A binder for this ANTAR domain-containing protein from Streptomyces has to fit a largely helical surface where nonpolar side chains lie among acidic and basic ones. It must cover the greasy patches without leaving charges stranded. The binder here is a nanobody. Structures and outcomes alike are computed, and none has been tested by experiment.

Target sequence: MPHQDEELPHEETASDHSVAELKKEVAQLREAVDSHAVVDQAIGLIVGVGQITPAEAWDVLREVSMNTNTKLREVAETLIDWGCTGVLPGDIRYELERRLVHKRLHSQCPEPNPPTV

Starting nanobody: QVQLQESGGGLVQAGGSLRLSCAASGSGYYTVYMGWYRQAPGKEREQVAGIFFNGYTTYADSVKGRFTISRDNDTVYLQMNSLKPEDTAVYYCAAEVISEDDADYFYTYWGQGTQVTVSS

Co-folded model of the target and the binder:
């Protein structure tokens, strides 16, 4: 029969097949969660580095993505890696620094009040 | 893929209140930000209030203390108190989203707008 695809190994049972399908589904769900978590984490990193609001950090992340022609997730991953390693590609660094300077000049990020003793 | 439906606009006397609602529908997206914008005749569209995925809110100076934004799942509300004639505008809901599966791209979706008119 020339059109038959190879079956999964015949030692695989119906129970094993169900487990394999569940593992695939779990991996897909985890990947989806990880994808927007990376963006959320990058926003938080930019808040801390830039001393700017989350709204301004989201603007920065989007502007860096657009002006470097780099997918949003890739910019976010690169920034998180920079937070860990100190290494940031030059085009992303240039755009990030430009956008942060602009935002810092106009930011209304509140300073925390000192605690009352 | 994302549709935004505003409601709650109308005519109100100065000093009155209105509550706007924006319901987002669609699938395959993660919402980073939802917000309200307004545009008066002859003026540029301006941000009024916004709310982020983590609950952080932002307000235009002109509405601070009078307007409150809140979120319940994919619905955003704008409570507008102590309305002034200067608040007269078409109010637009916007959502800034990323694709749920890969977060490679971001998109901005707009509602069709709801008219708010504040009479003297």
């Amino acid at each position: 029969m020339p059109h038959q695809d190879e079956e999964l190994p015949h030692e695989e049972t119906a129970s094993d097949h169900s487990v394999a399908e569940l593992k695939k589904e779990v991996a897909q769900l985890r990947e989806a969660v990880d994808s927007h978590a990376v963006v959320d984490q990058a926003i938080g990193l930019i808040v801390g580095v830039g001393q700017i609001t989350p709204a301004e950090a989201w603007d920065v992340l989007r502007e860096v993505s657009m002006n470097t022609n780099t997918k949003l997730r890739e910019v976010a991953e690169t920034l998180i890696d920079w937070g860990c390693t100190g290494v940031l590609p030059g085009d992303i660094r240039y755009e990030l620094e430009r956008r942060l300077v602009h935002k810092r000049l106009h930011s209304q990020c509140p300073e925390p009040n000192p605690p009352t003793v | 893929q994302v549709q935004l439906q505003e409601s709650g606009g109308g005519l109100v006397q100065a000093g009155g209140s209105l509550r706007l609602s924006c319901a987002a529908s669609g699938s395959g997206y993660y919402t980073v930000y939802m917000g309200w914008y307004r545009q008066a005749p002859g003026k540029e569209r301006e941000q009024v209030a916004g709310i982020f995925f983590n609950g952080y809110t932002t307000y235009a100076d002109s509405v601070k203390g009078r307007f409150t934004i809140s979120r319940d799942n994919d619905t955003v509300y704008l409570q507008m108190n102590s309305l002034k004639p200067e608040d007269t505008a078409v109010y637009y809901c916007a959502a800034e989203v990323i694709s749920e599966d890969d977060a490679d791209y971001f998109y901005t979706y707009w509602g069709q707008g709801t008219q708010v008119t504040v009479s003297s």

Numbering is sequential along each chain, with no antibody scheme applied. At the start, the nanobody's CDR1 meets target H36, D40 and W58, its CDR2 lies by T53, P54 and A55, and its CDR3 spans S35, R62 and K71 to R73. Each round mutates the nanobody and compares it with the parent sequence, the best design so far.

## Round 1

Q: What does F52K+Y56W+D102Y+F106L do?

A: It is computed to be unfavorable. In the parent sequence, F52 and F106 both touch target W58, Y56 meets P54, and D102 makes a backbone hydrogen bond to R73. Lysine may suit the nonpolar patch poorly, but the variant has no reliable placement to confirm this.

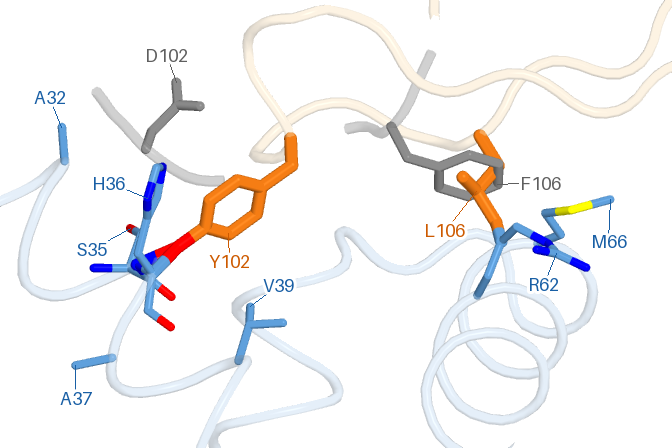
F106L and D102Y near target S35, H36, R62 and M66, with old side chains gray, new ones orange and target residues blue. Throughout, dashed lines are the polar contacts of just the one model drawn; the text counts only contacts that most of the models share.

## Round 2

Q: How does Y30R+Y56F+D101T+A103S fare?

A: Affinity is expected to fall. The parent sequence hydrogen-bonds target D40 through Y30 and the R73 backbone through A103. Arginine could in principle pair with D40, but the modelled complex is too uncertain to show new contacts.

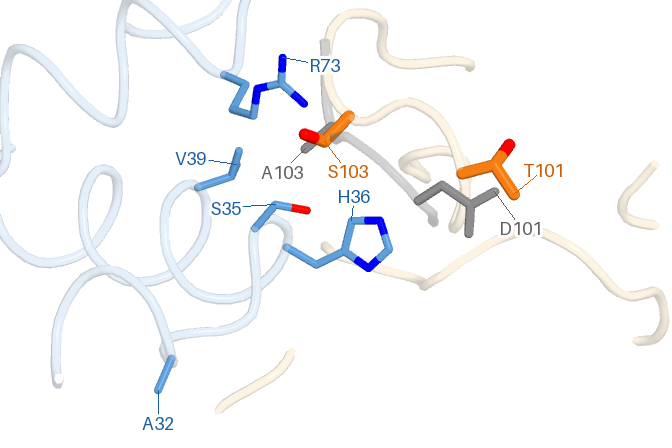
A103S and D101T near target S35, H36 and R73.

## Round 3

Q: What comes of V32L+D104Y?

A: The pair is computed to be unfavorable, with no dependable pose. V32 rests against target W58, while D104 forms salt bridges with K71 and R73. Tyrosine lacks the charge for those bridges, a possible cause.

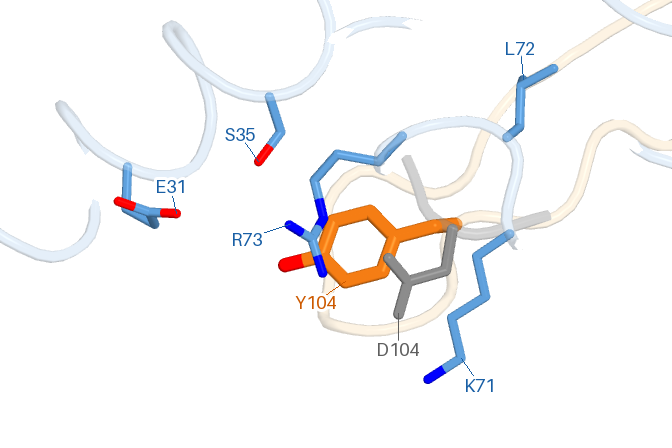
D104Y, overlaid on the parent sequence's pose, near target K71, L72 and R73.

## Round 4

Q: What about Y30F+Y56M+E100G+D104E?

A: These are expected to reduce affinity. Y30F removes the hydroxyl available to target D40, and D104E lengthens the acid beside K71 and R73. Keeping that charge does not suffice in this combination, whose placement is uncertain.

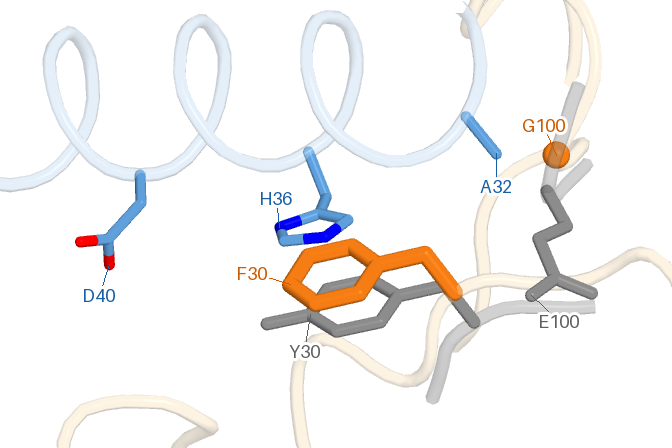
Y30F and E100G near target A32, H36 and D40.

## Round 5

Q: How does Y56W+E96L+D104Q+F106P compare?

A: It is computed to be unfavorable. Neutral residues replace E96, which pairs with target R62, and D104, which pairs with K71 and R73. Proline also constrains the CDR3 backbone. Without a trustworthy pose, these costs cannot be separated.

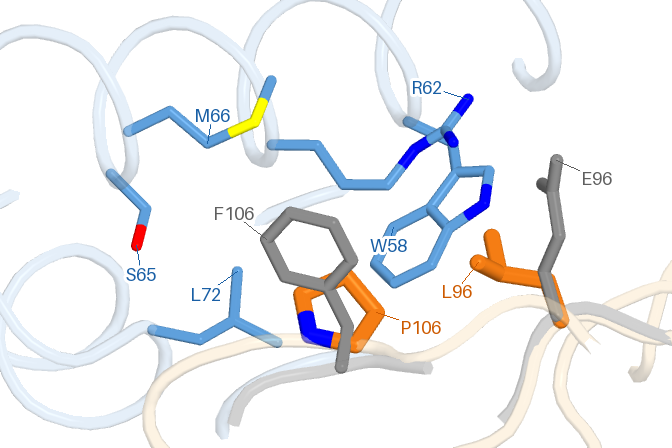
F106P and E96L, overlaid on the parent sequence's pose, near target W58, R62 and L72.

## Round 6

Q: What follows from E96Y+Y105D in CDR3?

A: Reduced affinity is expected, and the binding geometry is unresolved. E96 hydrogen-bonds target W58 as well as pairing with R62, while Y105 lies against K71. Losing the acid at one position or the ring at the other could matter.

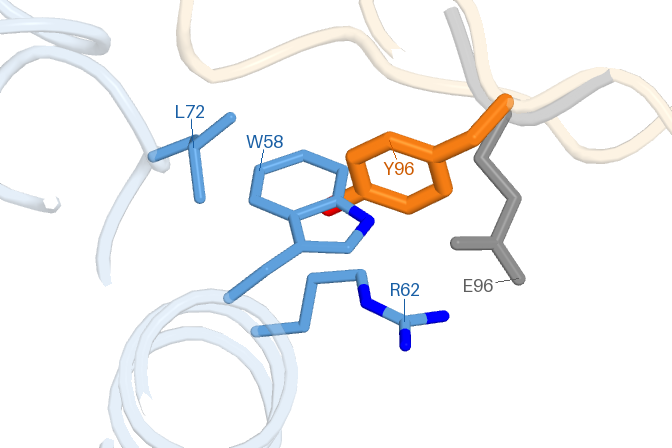
E96Y, overlaid on the parent sequence's pose, near target W58 and R62.

## Round 7

Q: What is the effect of Y30H+F52Y?

A: The computed effect is unfavorable. Both positions stay aromatic but change polarity, 30 beside target H36 and D40, and 52 over P54, A55 and W58. A hydroxyl might fit that nonpolar patch badly, though no credible pose emerges.

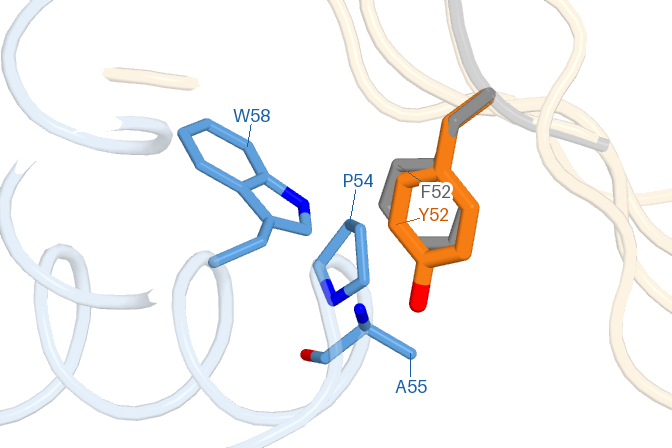
F52Y, overlaid on the parent sequence's pose, near target P54, A55 and W58.

## Round 8

Q: How does V32G+Y56P+E100F+D102G turn out?

A: It is expected to reduce affinity. The side chains that met target W58 (V32) and T53 and P54 (Y56) are removed or reshaped. Glycine and proline may also disturb the loops, and the placement is uncertain.

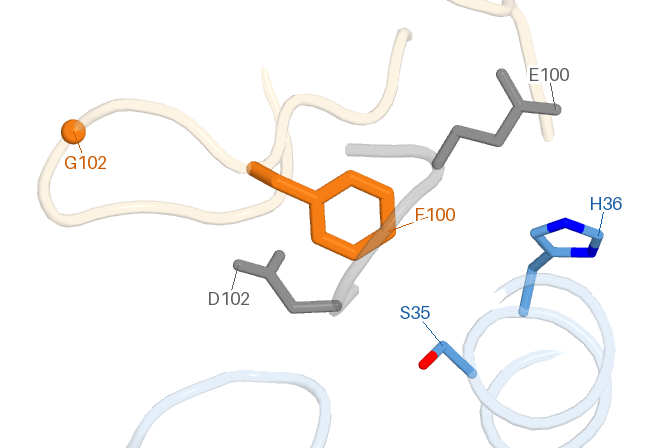
E100F and D102G, overlaid on the parent sequence's pose, near target S35 and H36.

## Round 9

Q: What happens with F53L+D104I?

A: It is computed to be unfavorable, again without a reliable pose. The ring touching target D40 goes, as does the acid facing K71 and R73. Every replacement of D104 has accompanied a setback, though always alongside other mutations.

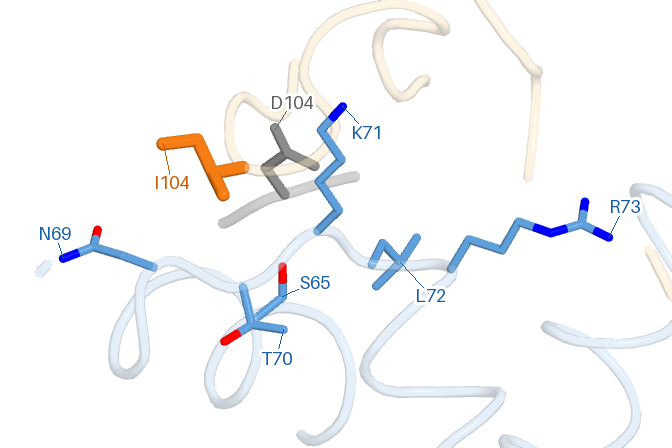
D104I near target K71, L72 and R73.

## Round 10

Q: What does F52P+F53M+Y56E+T108I bring?

A: An expected reduction in affinity. CDR2 loses the rings that met target D40 and the stretch from T53 to W58, whereas T108 only grazed R62. The rings are the likelier cause, but the complex cannot be modelled with confidence.

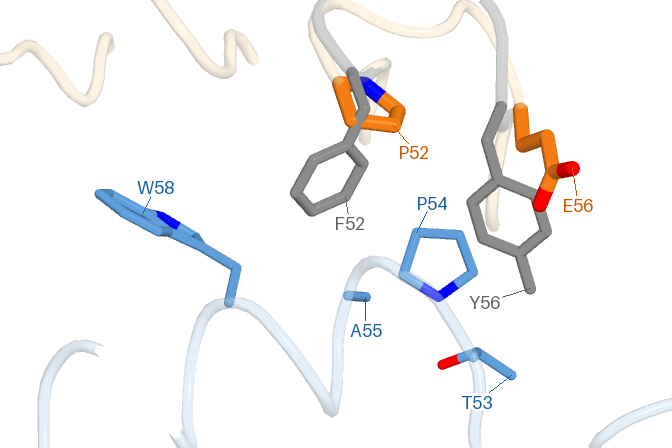
F52P and Y56E, overlaid on the parent sequence's pose, near target T53, P54 and W58.

## Round 11

Q: How does E96D+D101R in CDR3 fare?

A: It is computed to be favorable and becomes the parent sequence. The shorter D96 keeps the hydrogen bond to target W58 and the salt bridge with R62. Where D101 only brushed target E31, A32 and S35, R101 makes a backbone hydrogen bond to S35. Removing an acid near E31 may also help. F106 loses contact with W58, and neither mutation can be credited alone.

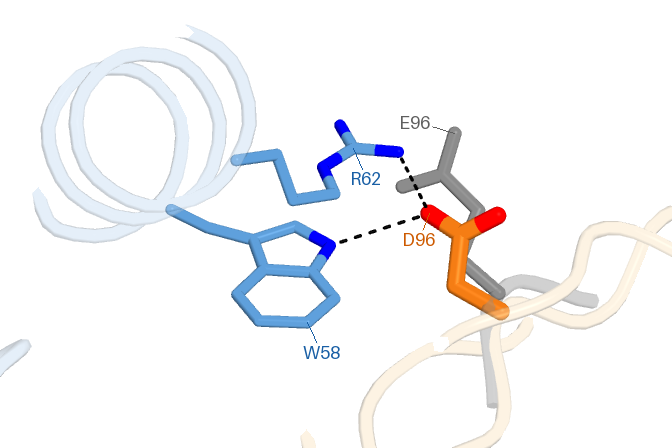
E96D beside target W58 and R62.

## Round 12

Q: What comes of Y30W+F52L+E100D+Y105F?

A: It is expected to enhance affinity greatly, and all four mutations are carried forward. W30 keeps target H36 and extends to V39. L52 gives up A55 but holds P54 and W58, D100 settles against A32, and F105 still lies along K71.

Elsewhere, nanobody Y33 and F106 gain contact with W58 and T58 reaches A55, while I98 leaves H36. A smaller residue at 52 may let its neighbours approach, and the broad indole covers more nonpolar surface, but their shares are unknown.

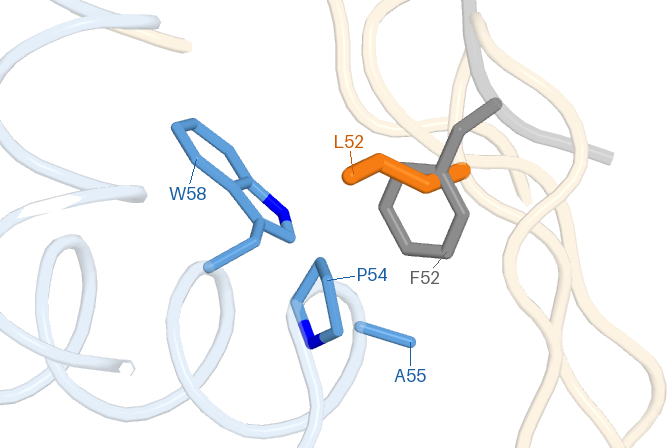
F52L beside target P54, A55 and W58.

## Round 13

Q: What does T58N+D100I do?

A: It is computed to be strongly unfavorable, so the parent sequence stays. N58 still touches target A55 but lacks threonine's hydrogen bond to Q108. I100 only skims Q28 and A32, and nanobody I98 loses V39. Both ends of the interface appear to loosen.

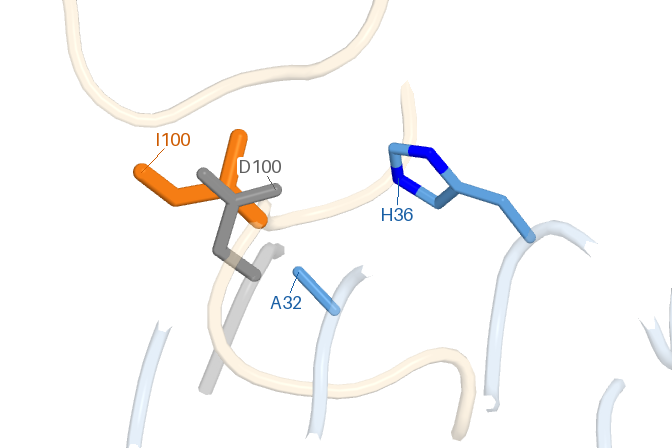
D100I near target A32 and H36.

## Round 14

Q: How about Y56W+I98W?

A: A large reduction in affinity is expected. W56 adds target T53 to its P54 contact, and W98 trades W58 for S35 and R73 while keeping V39 and L72. D100 gains a salt bridge with R73, and F105 reaches N69 and T70.

However, nanobody A103 loses its backbone hydrogen bond with R73, F106 leaves W58, and D100 leaves A32. The bulk at 98 may push CDR3 out of register, outweighing the new contacts.

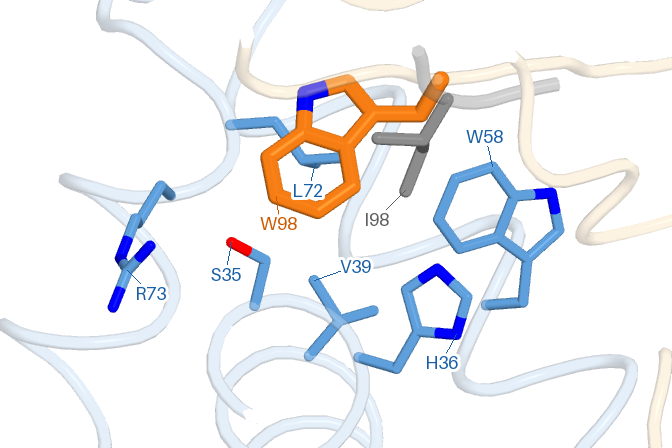
I98W among target S35, V39, W58, L72 and R73.

## Round 15

Q: What is the effect of Y59R+D100E?

A: It is computed to be unfavorable. R59 keeps the backbone hydrogen bond to target Q108, and E100 touches A32 as D100 did. The contacts do not explain the loss.

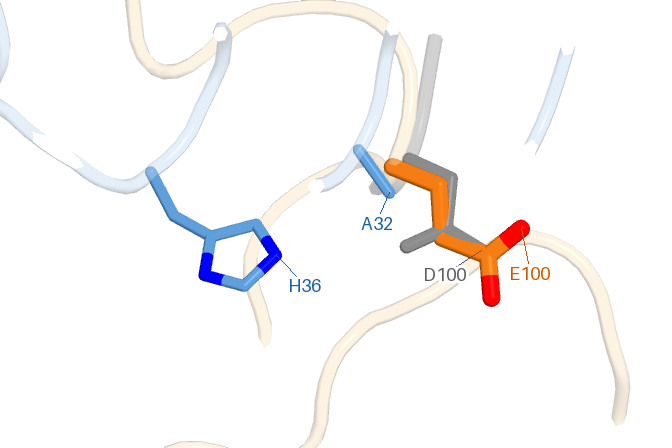
D100E near target A32 and H36.

## Round 16

Q: How does Y56F+F105V compare?

A: It is expected to reduce affinity. F56 meets target P54 as tyrosine did, but V105 makes no lasting contact, whereas F105 lay against K71. Valine is probably too short to cover the lysine's hydrocarbon stem.

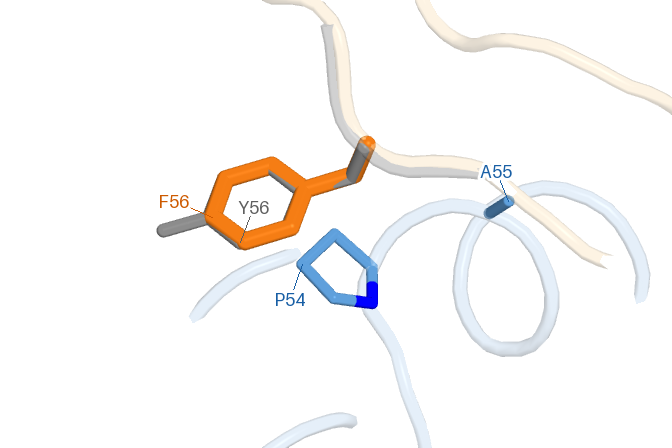
Y56F beside target P54 and A55.

## Round 17

Q: What follows from Y59N+R101V+A103G+F106Y?

A: The set is computed to be unfavorable. Backbone hydrogen bonds survive from N59 to target Q108 and from G103 to R73. But glycine loses alanine's packing against R73, V101 loses a slight touch on E31, and Y106 keeps W58, R62 and L72 without M66. Thinner packing may contribute.

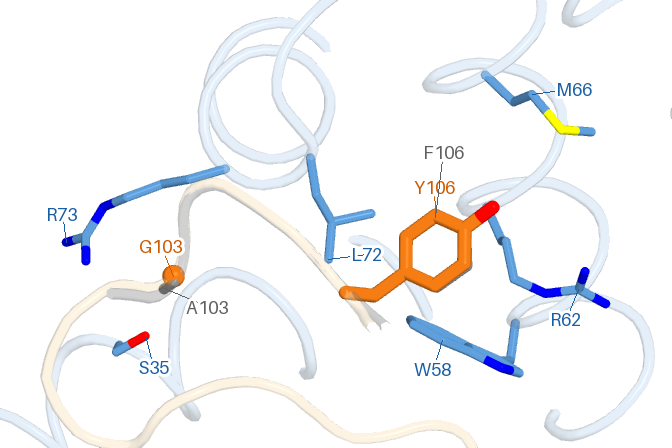
F106Y and A103G near target W58, R62, M66 and R73.

## Round 18

Q: What happens with A103L+F106V?

A: The pair is expected to enhance affinity and enters the parent sequence. L103 keeps alanine's contacts with target R73, reaches S35 and V39, and adds a backbone hydrogen bond with L72. V106 holds W58, R62 and L72 without M66, so that contact appears dispensable.

Nanobody N54 gains a hydrogen bond to D40, and F105 reaches N69. In exchange, I98 leaves V39 and W58, D104 loses its salt bridge with K71, and D96 sits near the like-charged target D59. Leucine plausibly fills space that alanine left open, though neither mutation is tested alone.

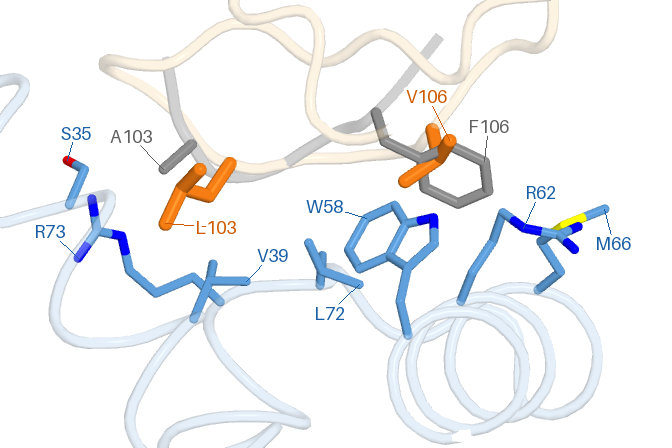
A103L and F106V among target S35, V39, W58, L72 and R73.

## Round 19

Q: What does V32L+I98Y do?

A: It is computed to be strongly unfavorable. L32 still touches target W58, and Y98 still touches L72. Nanobody F53 gains H36 and D104 regains its bridge with K71, but L103 loses S35 and V39, and D100 loses its backbone hydrogen bond to S35. As with tryptophan, a ring at 98 may displace neighbouring CDR3 residues, although L32 could contribute.

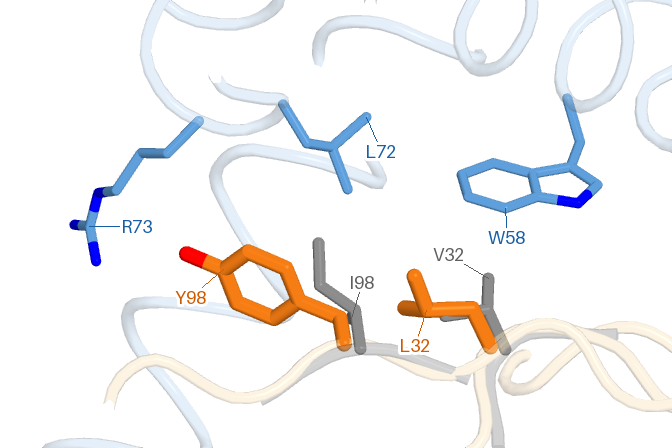
V32L and I98Y near target W58, L72 and R73.

## What this target wants

The best design comes from round 18 and carries Y30W+F52L+E96D+E100D+D101R+A103L+Y105F+F106V. Its modelled interface is confident, and its affinity is expected to be greatly enhanced over the start.

Final nanobody: QVQLQESGGGLVQAGGSLRLSCAASGSGYWTVYMGWYRQAPGKEREQVAGILFNGYTTYADSVKGRFTISRDNDTVYLQMNSLKPEDTAVYYCAADVISDRDLDFVYTYWGQGTQVTVSS

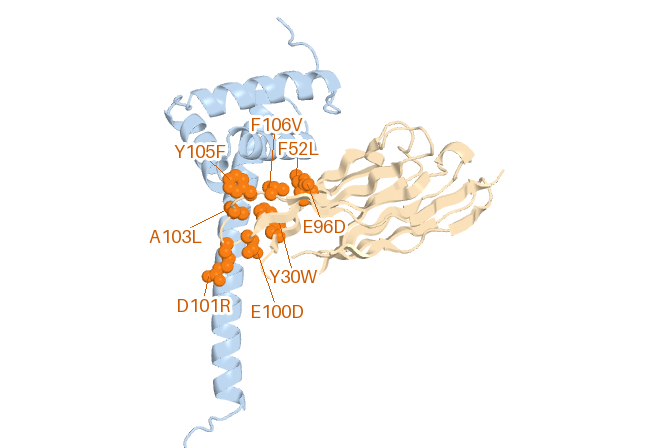
The final complex, with the target pale blue, the nanobody pale orange and side chains that differ from the start as orange spheres.

The predictions favor surrounding target W58 with nanobody V32, Y33, L52 and V106, plus an acid at 96 that hydrogen-bonds W58 and pairs with R62. They favor tryptophan at 30 over target H36 and V39, and leucine at 103 against S35, V39 and R73. Rings at 56 and 105 cover target P54 and K71, respectively.

The favored polar anchors are backbone hydrogen bonds from nanobody 103 and 104 to the target's L72 and R73 segment, along with N54 to D40 and T58 to Q108. Aspartate is the best-supported choice at 100 and 104.

The predictions argue against bulky rings at 98, a short side chain at 105, losing the acid at 96, and replacing D104 or T58. Because every mutation comes with others, these preferences are inferences from combinations.